# Fitting a nanobody to a bacterial molybdenum-binding regulator

How does a binder grip a surface that mixes charged side chains, exposed backbone and small nonpolar patches? Polar groups that give up water need new partners, while nonpolar ones need close cover. Our target, a bacterial molybdenum-binding transcriptional regulator, poses this problem where helices, strands and loops meet. All structures and binding outcomes here are computed, not measured.

Target sequence: MSKASSKTAQLKPRFRITLHGEIALGPGKVDLLEAIGRTGSISAAAREIGLSYRRAWGMVDTMNQCFKSPLVARSKGGAGGGGAELTVLGQGVIDRYRTMETKALKTVQAEWKSLSKHLNTK

Starting nanobody: EVQLVESGGGLVQAGGSLRLSCAASGRTSSIYVMGWFRQAPGKERTFVARIWLESGTTYYADSVKGRFTISRDNAKNTVYLQMNSLKPEDTAIYYCAAMVQETPPEIVYYWGQGTQVTVSS

Computed backbone of the complex, before any changes:
Amino acid sequence: MSKASSKTAQLKPRFRITLHGEIALGPGKVDLLEAIGRTGSISAAAREIGLSYRRAWGMVDTMNQCFKSPLVARSKGGAGGGGAELTVLGQGVIDRYRTMETKALKTVQAEWKSLSKHLNTK
Amino acid sequence: EVQLVESGGGLVQAGGSLRLSCAASGRTSSIYVMGWFRQAPGKERTFVARIWLESGTTYYADSVKGRFTISRDNAKNTVYLQMNSLKPEDTAIYYCAAMVQETPPEIVYYWGQGTQVTVSS
């Protein structure tokens, strides 16, 4: 997650994976998945990252439709009874997405360094 | 089908440390996440920390970041919660939880009996 108030220049990959005209994954959707992993609840996750519940639910629905198995599934027996949790695939997708970001940054480091010399960081 | 047994709770002064353990038995190969929740008197049970057992990925509640560390020993089917810089606000019953993914995907929680942690000022 980028720092909103940082004055240091940063390169942030923002991959969007599209499938059949839908955005299957993007930075916002992965942020939501991580929040679900922290909270065990779509409503709590939405609050944590500043989304409406309706928008968060729609994002989960889209992701679950785009993948061969759900990324988020219904849970039972949790702290509040029922809820929503990341599946094994859901965590795996987060891990791969974040790894892609890291590898992309590493791969383009020379170009980034060259470009960043021209940024007005003062 | 999954049994969880916590240990390590007790009374400690503010600023002190405790280490909780949770041993899993039964269908342990089906567990993909273990974690800790806590419940203070008159409050709802709230998330503390969890760990994905295969990857080691961890998540923490904001209130405990930097003070608590969750870790695992997969060979012993055990997770630990190292609690440092304890505050009176950390006083609660601490529950171990395990998550199992069933087919079709449905997540089932299993809980331990809880262990009391009391932090005195």

Numbering runs sequentially along each chain, without an antibody scheme. Every substitution is made in the template, the best nanobody so far.

## CDR3 along the target's strand

Round 1. What happens with P to F at position 105 and Y to W at 109?

Prediction: The modelled interaction gets stronger, and both enter the template. F105 touches target P70, as proline does. W109 loses tyrosine's hydrogen bond to target E85 but keeps its packing and its backbone bond to K76, while binder I107 gains target A73 and T87. Better packing along the loop may be responsible.

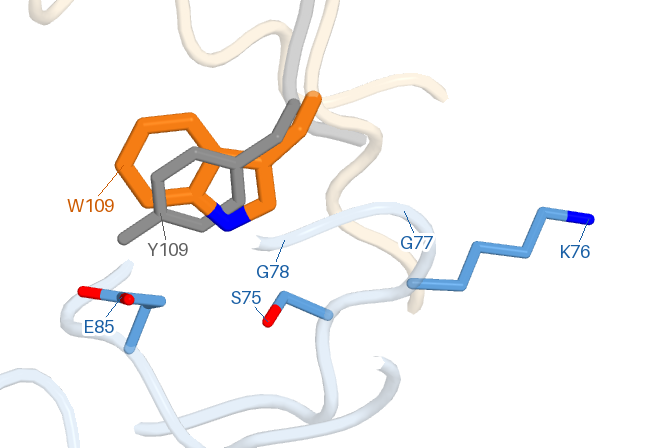
Y to W at 109 beside target K76, G77, G78 and E85, with the old side chain gray, the new orange and target residues blue. Here and below, any dashes link polar atoms that lie close in one sampled model; the discussion ignores those that don't recur across predictions.

## CDR2 and neighboring loops at the helices

Round 2. What about S to P at position 55 with Y to H at 59?

Prediction: Affinity is expected to fall sharply. In the template, S55 grazes target D95 and Y59 rests on R38. The variant cannot be placed reliably, so strain from proline or histidine's smaller ring are only possible explanations.

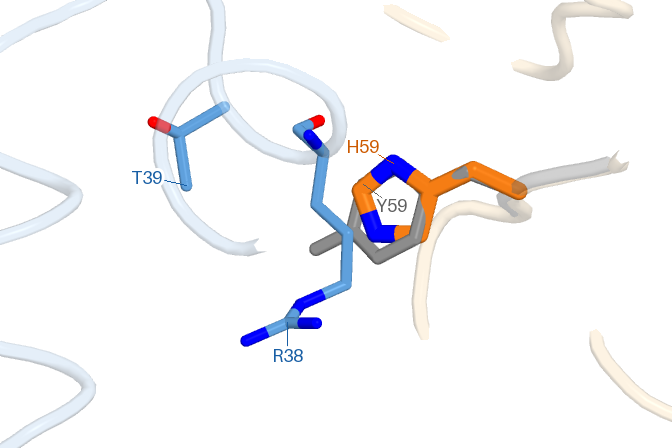
Y to H at 59, overlaid on the template's pose, near target R38 and T39.

Round 3. How do Y to Q at position 59, M to Y at 99 and Q to V at 101 fare?

Prediction: They are far inferior by the score, and no dependable pose emerges. The original residues touch target R38, E85 and the T87–V88 pair, respectively. Valine's side chain cannot reproduce glutamine's hydrogen bond to the target's V88 backbone, which may contribute.

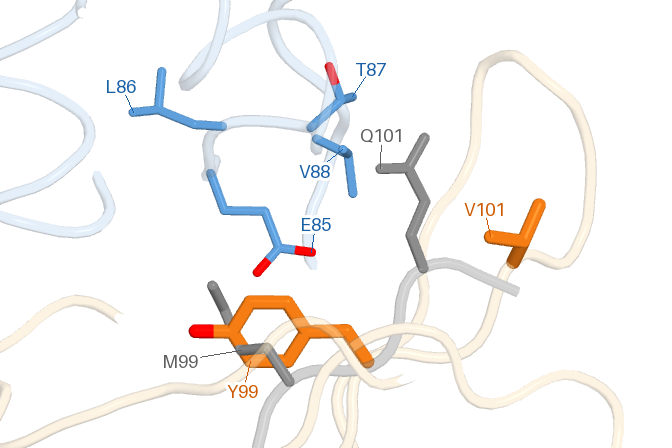
M to Y at 99 and Q to V at 101 beside target E85 through V88.

Round 4. What follows from V to A at position 33, W to F at 52 and M to N at 99?

Prediction: The trio is predicted to stabilize the complex and is carried forward. F52 keeps tryptophan's contacts with target G37, L86 and Q91. N99 only grazes target E85, and position 33 has no steady contact before or after. Binder R45, F47 and S55 gain target A79, R38 and D95, respectively, although Y32 loses T87. Smaller side chains may let the whole face settle differently.

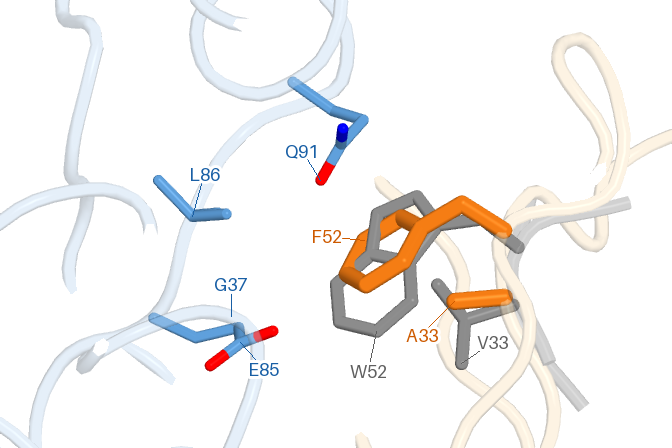
W to F at 52 and V to A at 33, with target G37, E85, L86 and Q91.

Round 5. What if F goes to Y at position 52, S to D at 55 and Q to N at 101?

Prediction: The modelled interaction gets much weaker, leaving the pose uncertain. Aspartate replaces a hydrogen-bond partner of target D95 with a like charge, asparagine may fall short of target V88, and tyrosine adds a hydroxyl near target L86. Any of these could matter.

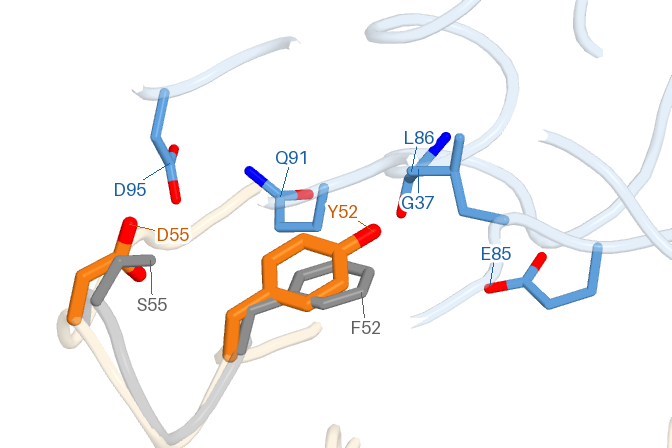
F to Y at 52 and S to D at 55, overlaid on the template's pose, near target L86, Q91 and D95.

Round 6. Where do R to G at position 50, Y to R at 59 and N to H at 99 lead?

Prediction: They are expected to reduce affinity greatly, and the new contacts are unknown. Glycine removes R50's salt bridge to target E85 and hydrogen bond to the G37 backbone. Y59 by now lies against target E34, G37, R38 and Q91, where arginine might be repelled by R38.

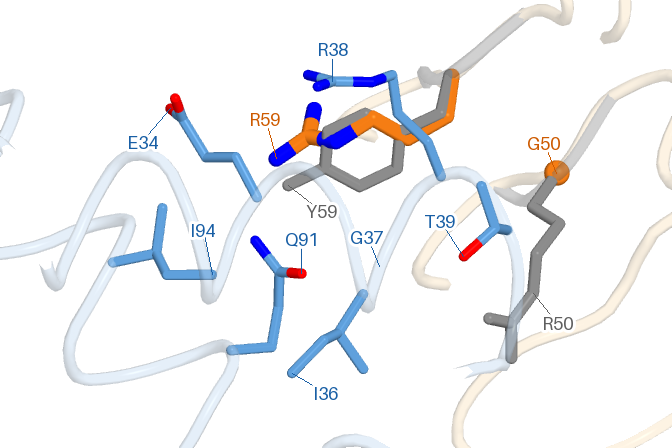
Y to R at 59 and R to G at 50, overlaid on the template's pose, near target E34, G37 and R38.

Round 7. And R to Y at position 50, I to F at 107 and V to I at 108?

Prediction: This variant is far inferior by the score and lacks a trustworthy pose. Tyrosine cannot supply arginine's charge to target E85. Phenylalanine may also crowd the spot where I107 pairs its backbone with target R74 and K76.

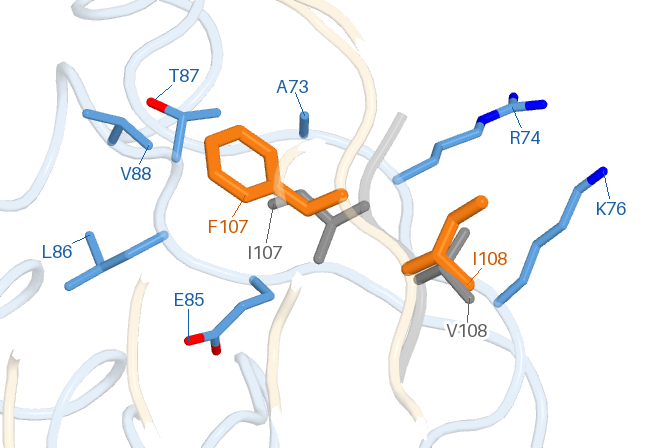
I to F at 107 and V to I at 108, overlaid on the template's pose, near target R74, K76 and E85.

## Across the helix and strand contacts

Round 8. What comes of Y to F at position 59, F to L at 105 and E to Q at 106?

Prediction: The computed complex is strongly destabilized. F59 retains target E34 and R38 but loses G37 and Q91, hydrogen bond included. L105 only brushes target P70, and Q106 trades the salt bridge with target K76 for a bond to the R74 backbone. Similar shapes apparently cannot replace the lost interactions.

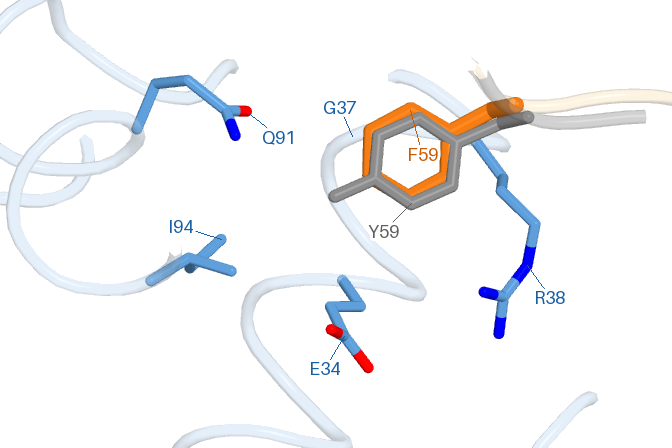
Y to F at 59 among target E34, G37, R38 and Q91.

Round 9. How about Y to W at position 32, F to A at 52 and Y to R at 59?

Prediction: Expected affinity drops steeply, with no reliable structure to inspect. Plausible costs include Y32's hydrogen bond to the target's L86 backbone and the two rings covering target G37 and Q91.

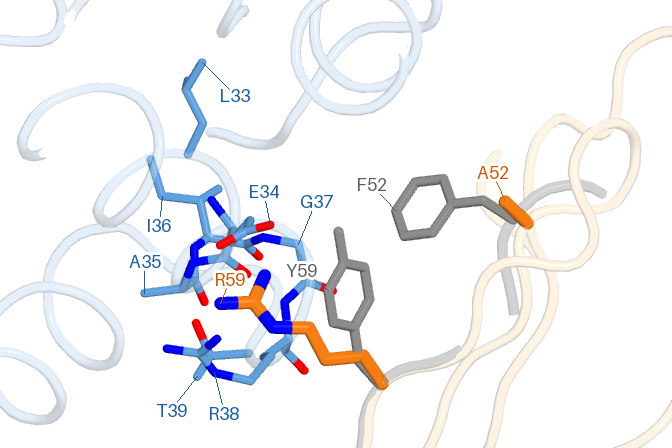
Y to R at 59 and F to A at 52, overlaid on the template's pose, beside target L33 through T39.

Round 10. What do Y to H at position 59 and F to L at 105 do?

Prediction: They weaken the modelled interaction greatly. Tyrosine's broad contact shrinks to a glancing touch on target Q91. L105 gains a backbone bond to target R74 but leaves P70, and binder R45 loses target A79. The lost packing probably outweighs the new bond.

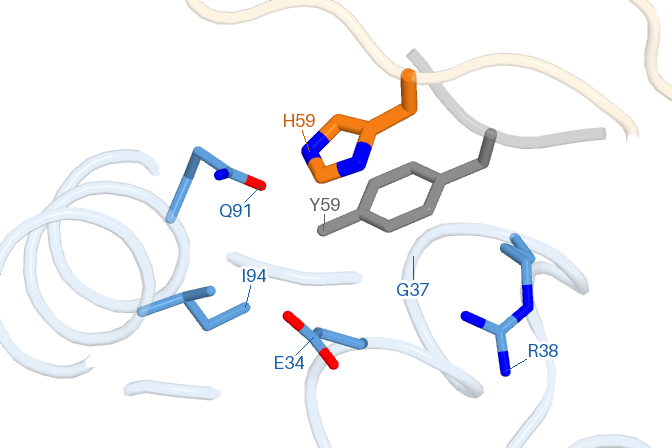
Y to H at 59 near target E34, R38 and Q91.

Round 11. What about F to L at position 52, S to R at 55 and Y to F at 59?

Prediction: By the score, this set is far inferior. Arginine could in principle pair with target D95, but no credible pose shows it. Removing the ring at 52 and the hydroxyl at 59 may loosen the fit around target Q91.

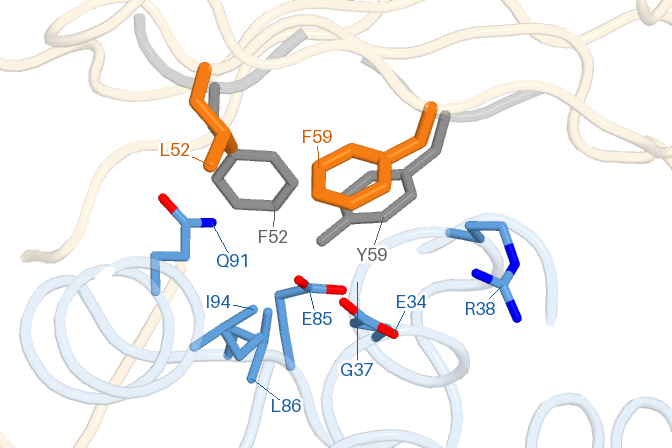
Y to F at 59 and F to L at 52 near target G37, L86 and Q91.

Round 12. How does the complex respond to F to H at position 52 and Y to E at 59?

Prediction: It is expected to be much less stable, and its geometry is unresolved. Both packing residues become more polar, and glutamate may be repelled by target E34.

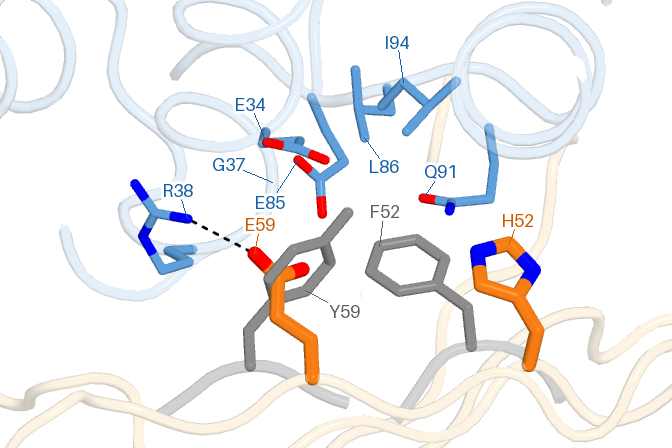
Y to E at 59 and F to H at 52 near target E34, R38 and L86.

Round 13. What if Y to F at position 59 comes with V to F at 108?

Prediction: The modelled interaction is much weaker. F108 lies against target K76, which valine only skims, and binder T57 reaches target Q91. However, F59 loses target E34 and Q91, and binder Q101 loses its packing against V88. This again suggests that the hydroxyl matters, without isolating it.

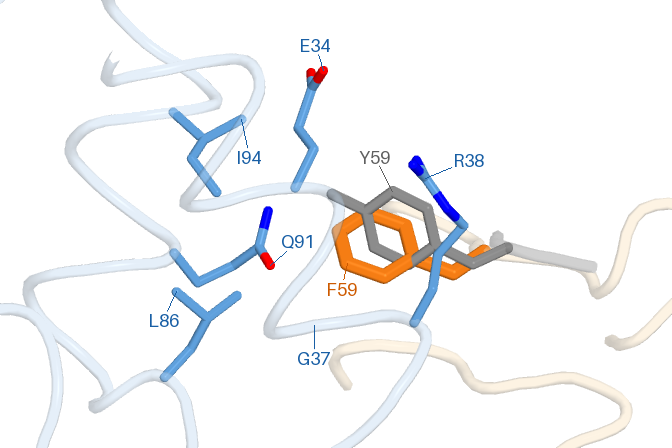
Y to F at 59 beside target E34, G37, R38 and Q91.

## The loops around target V88, D95 and K76

Round 14. What results from Y to M at position 32, Q to N at 101 and V to S at 108?

Prediction: A large loss of affinity is expected, and the variant finds no convincing pose. Binder Y32 and Q101 bond to the target backbone at L86 and V88. Methionine lacks the hydroxyl and asparagine is shorter, so both bonds may fail.

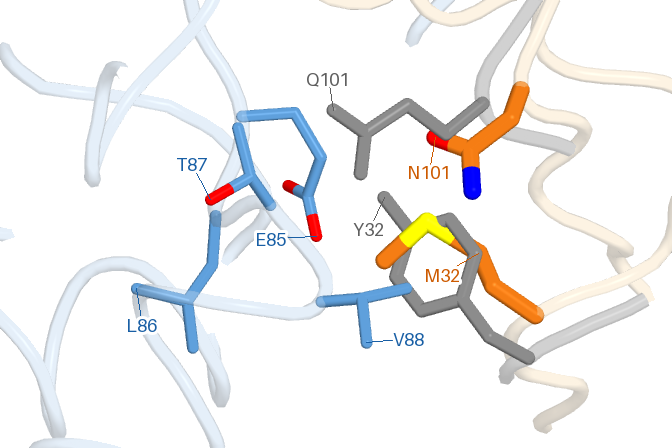
Y to M at 32 and Q to N at 101 beside target E85 through V88.

Round 15. And S to G at position 55 with V to T at 108?

Prediction: The pair is expected to enhance affinity and joins the template. G55 gives up serine's hydrogen bond to target D95, but binder T57 now touches target Q91 and bonds to D95. T108, like valine, only skims target K76. Glycine's flexibility may help T57 settle, though threonine could contribute too.

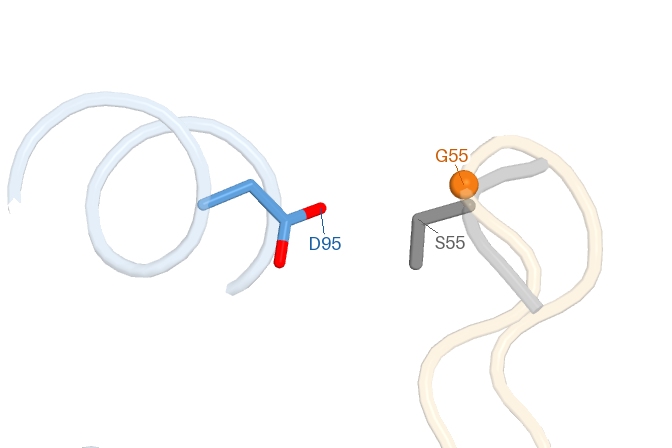
S to G at 55 beside target D95.

Round 16. How do G to K at position 55, T to Y at 57 and E to W at 106 compare?

Prediction: They are inferior by the score. K55 hardly reaches target D95, while Y57 rests against it without threonine's hydrogen bond or Q91 contact. W106 swaps the salt bridge to target K76 for packing against R74. A new backbone bond from binder F105 to R74 seems insufficient compensation.

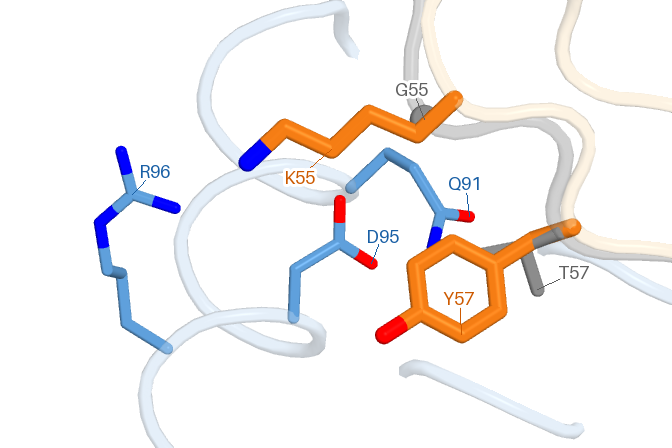
T to Y at 57 and G to K at 55 near target Q91, D95 and R96.

Round 17. What happens with F to Y at position 52 and E to D at 106?

Prediction: They are predicted to destabilize the complex severely. Y52 gains a hydrogen bond to target E85 but loses G37, and the shorter D106 bridges to target R74 instead of K76. These exchanges do not readily explain so large a loss.

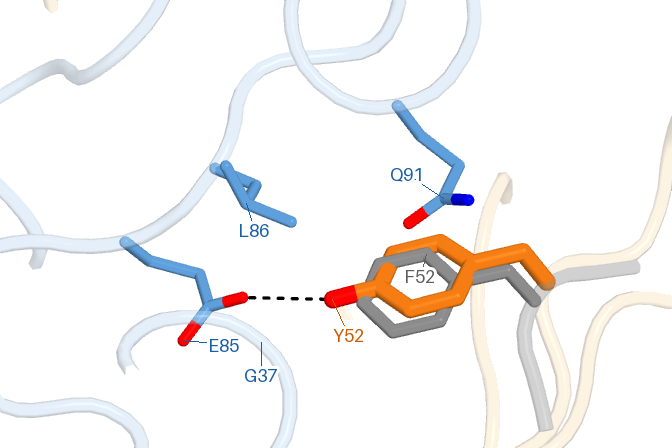
F to Y at 52 among target G37, E85, L86 and Q91.

Round 18. Where do Y to P at position 32 and Y to D at 59 lead?

Prediction: The modelled interaction gets far weaker, with no secure pose. Proline cannot donate Y32's hydrogen bond to target L86, and aspartate replaces a broad ring with a negative charge near target E34. Both are plausible costs.

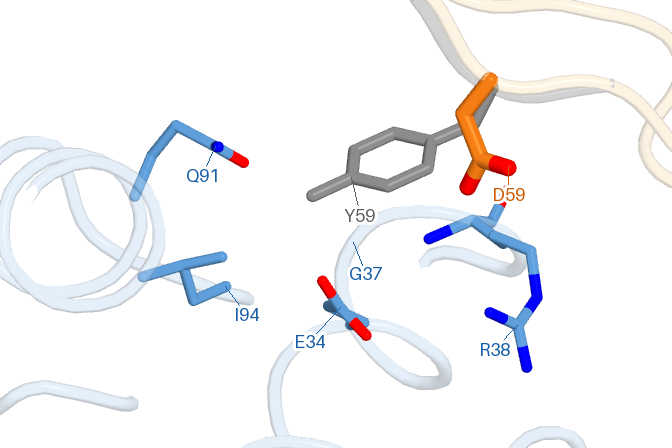
Y to D at 59, overlaid on the template's pose, near target E34, R38 and Q91.

## The whole interface

The best design is the template from round 15, far superior to the start by the score. It carries A33, F52, G55, N99, F105, T108 and W109.

Final sequence: EVQLVESGGGLVQAGGSLRLSCAASGRTSSIYAMGWFRQAPGKERTFVARIFLEGGTTYYADSVKGRFTISRDNAKNTVYLQMNSLKPEDTAIYYCAANVQETPFEITWYWGQGTQVTVSS

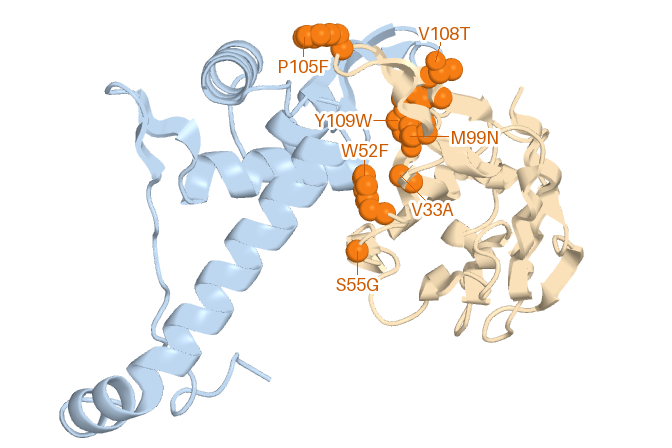
The final complex, with the target pale blue, the binder pale orange and side chains that differ from the start as orange spheres.

What does this target want? Because substitutions always come in groups, individual preferences are inferences. At the helices, the predictions favor phenylalanine at binder position 52 and tyrosine at 59, whose ring packs while its hydroxyl bonds to target Q91. Every variant replacing Y59 fares far worse. They also favor keeping binder Y32 and Q101 to bond with exposed backbone, and R50 and E106 to pair with target E85 and K76.

Along the strand and its adjoining loop, the favored binder pairs backbones through I107 and W109, flanked by the rings of F105 and W111. Near target D95, it has a small residue at 55 and threonine at 57. The predictions argue against combinations that remove the salt bridges, shorten the polar side chains at 101 or 106, put charge at 55 or 59, or make position 52 polar or nonaromatic.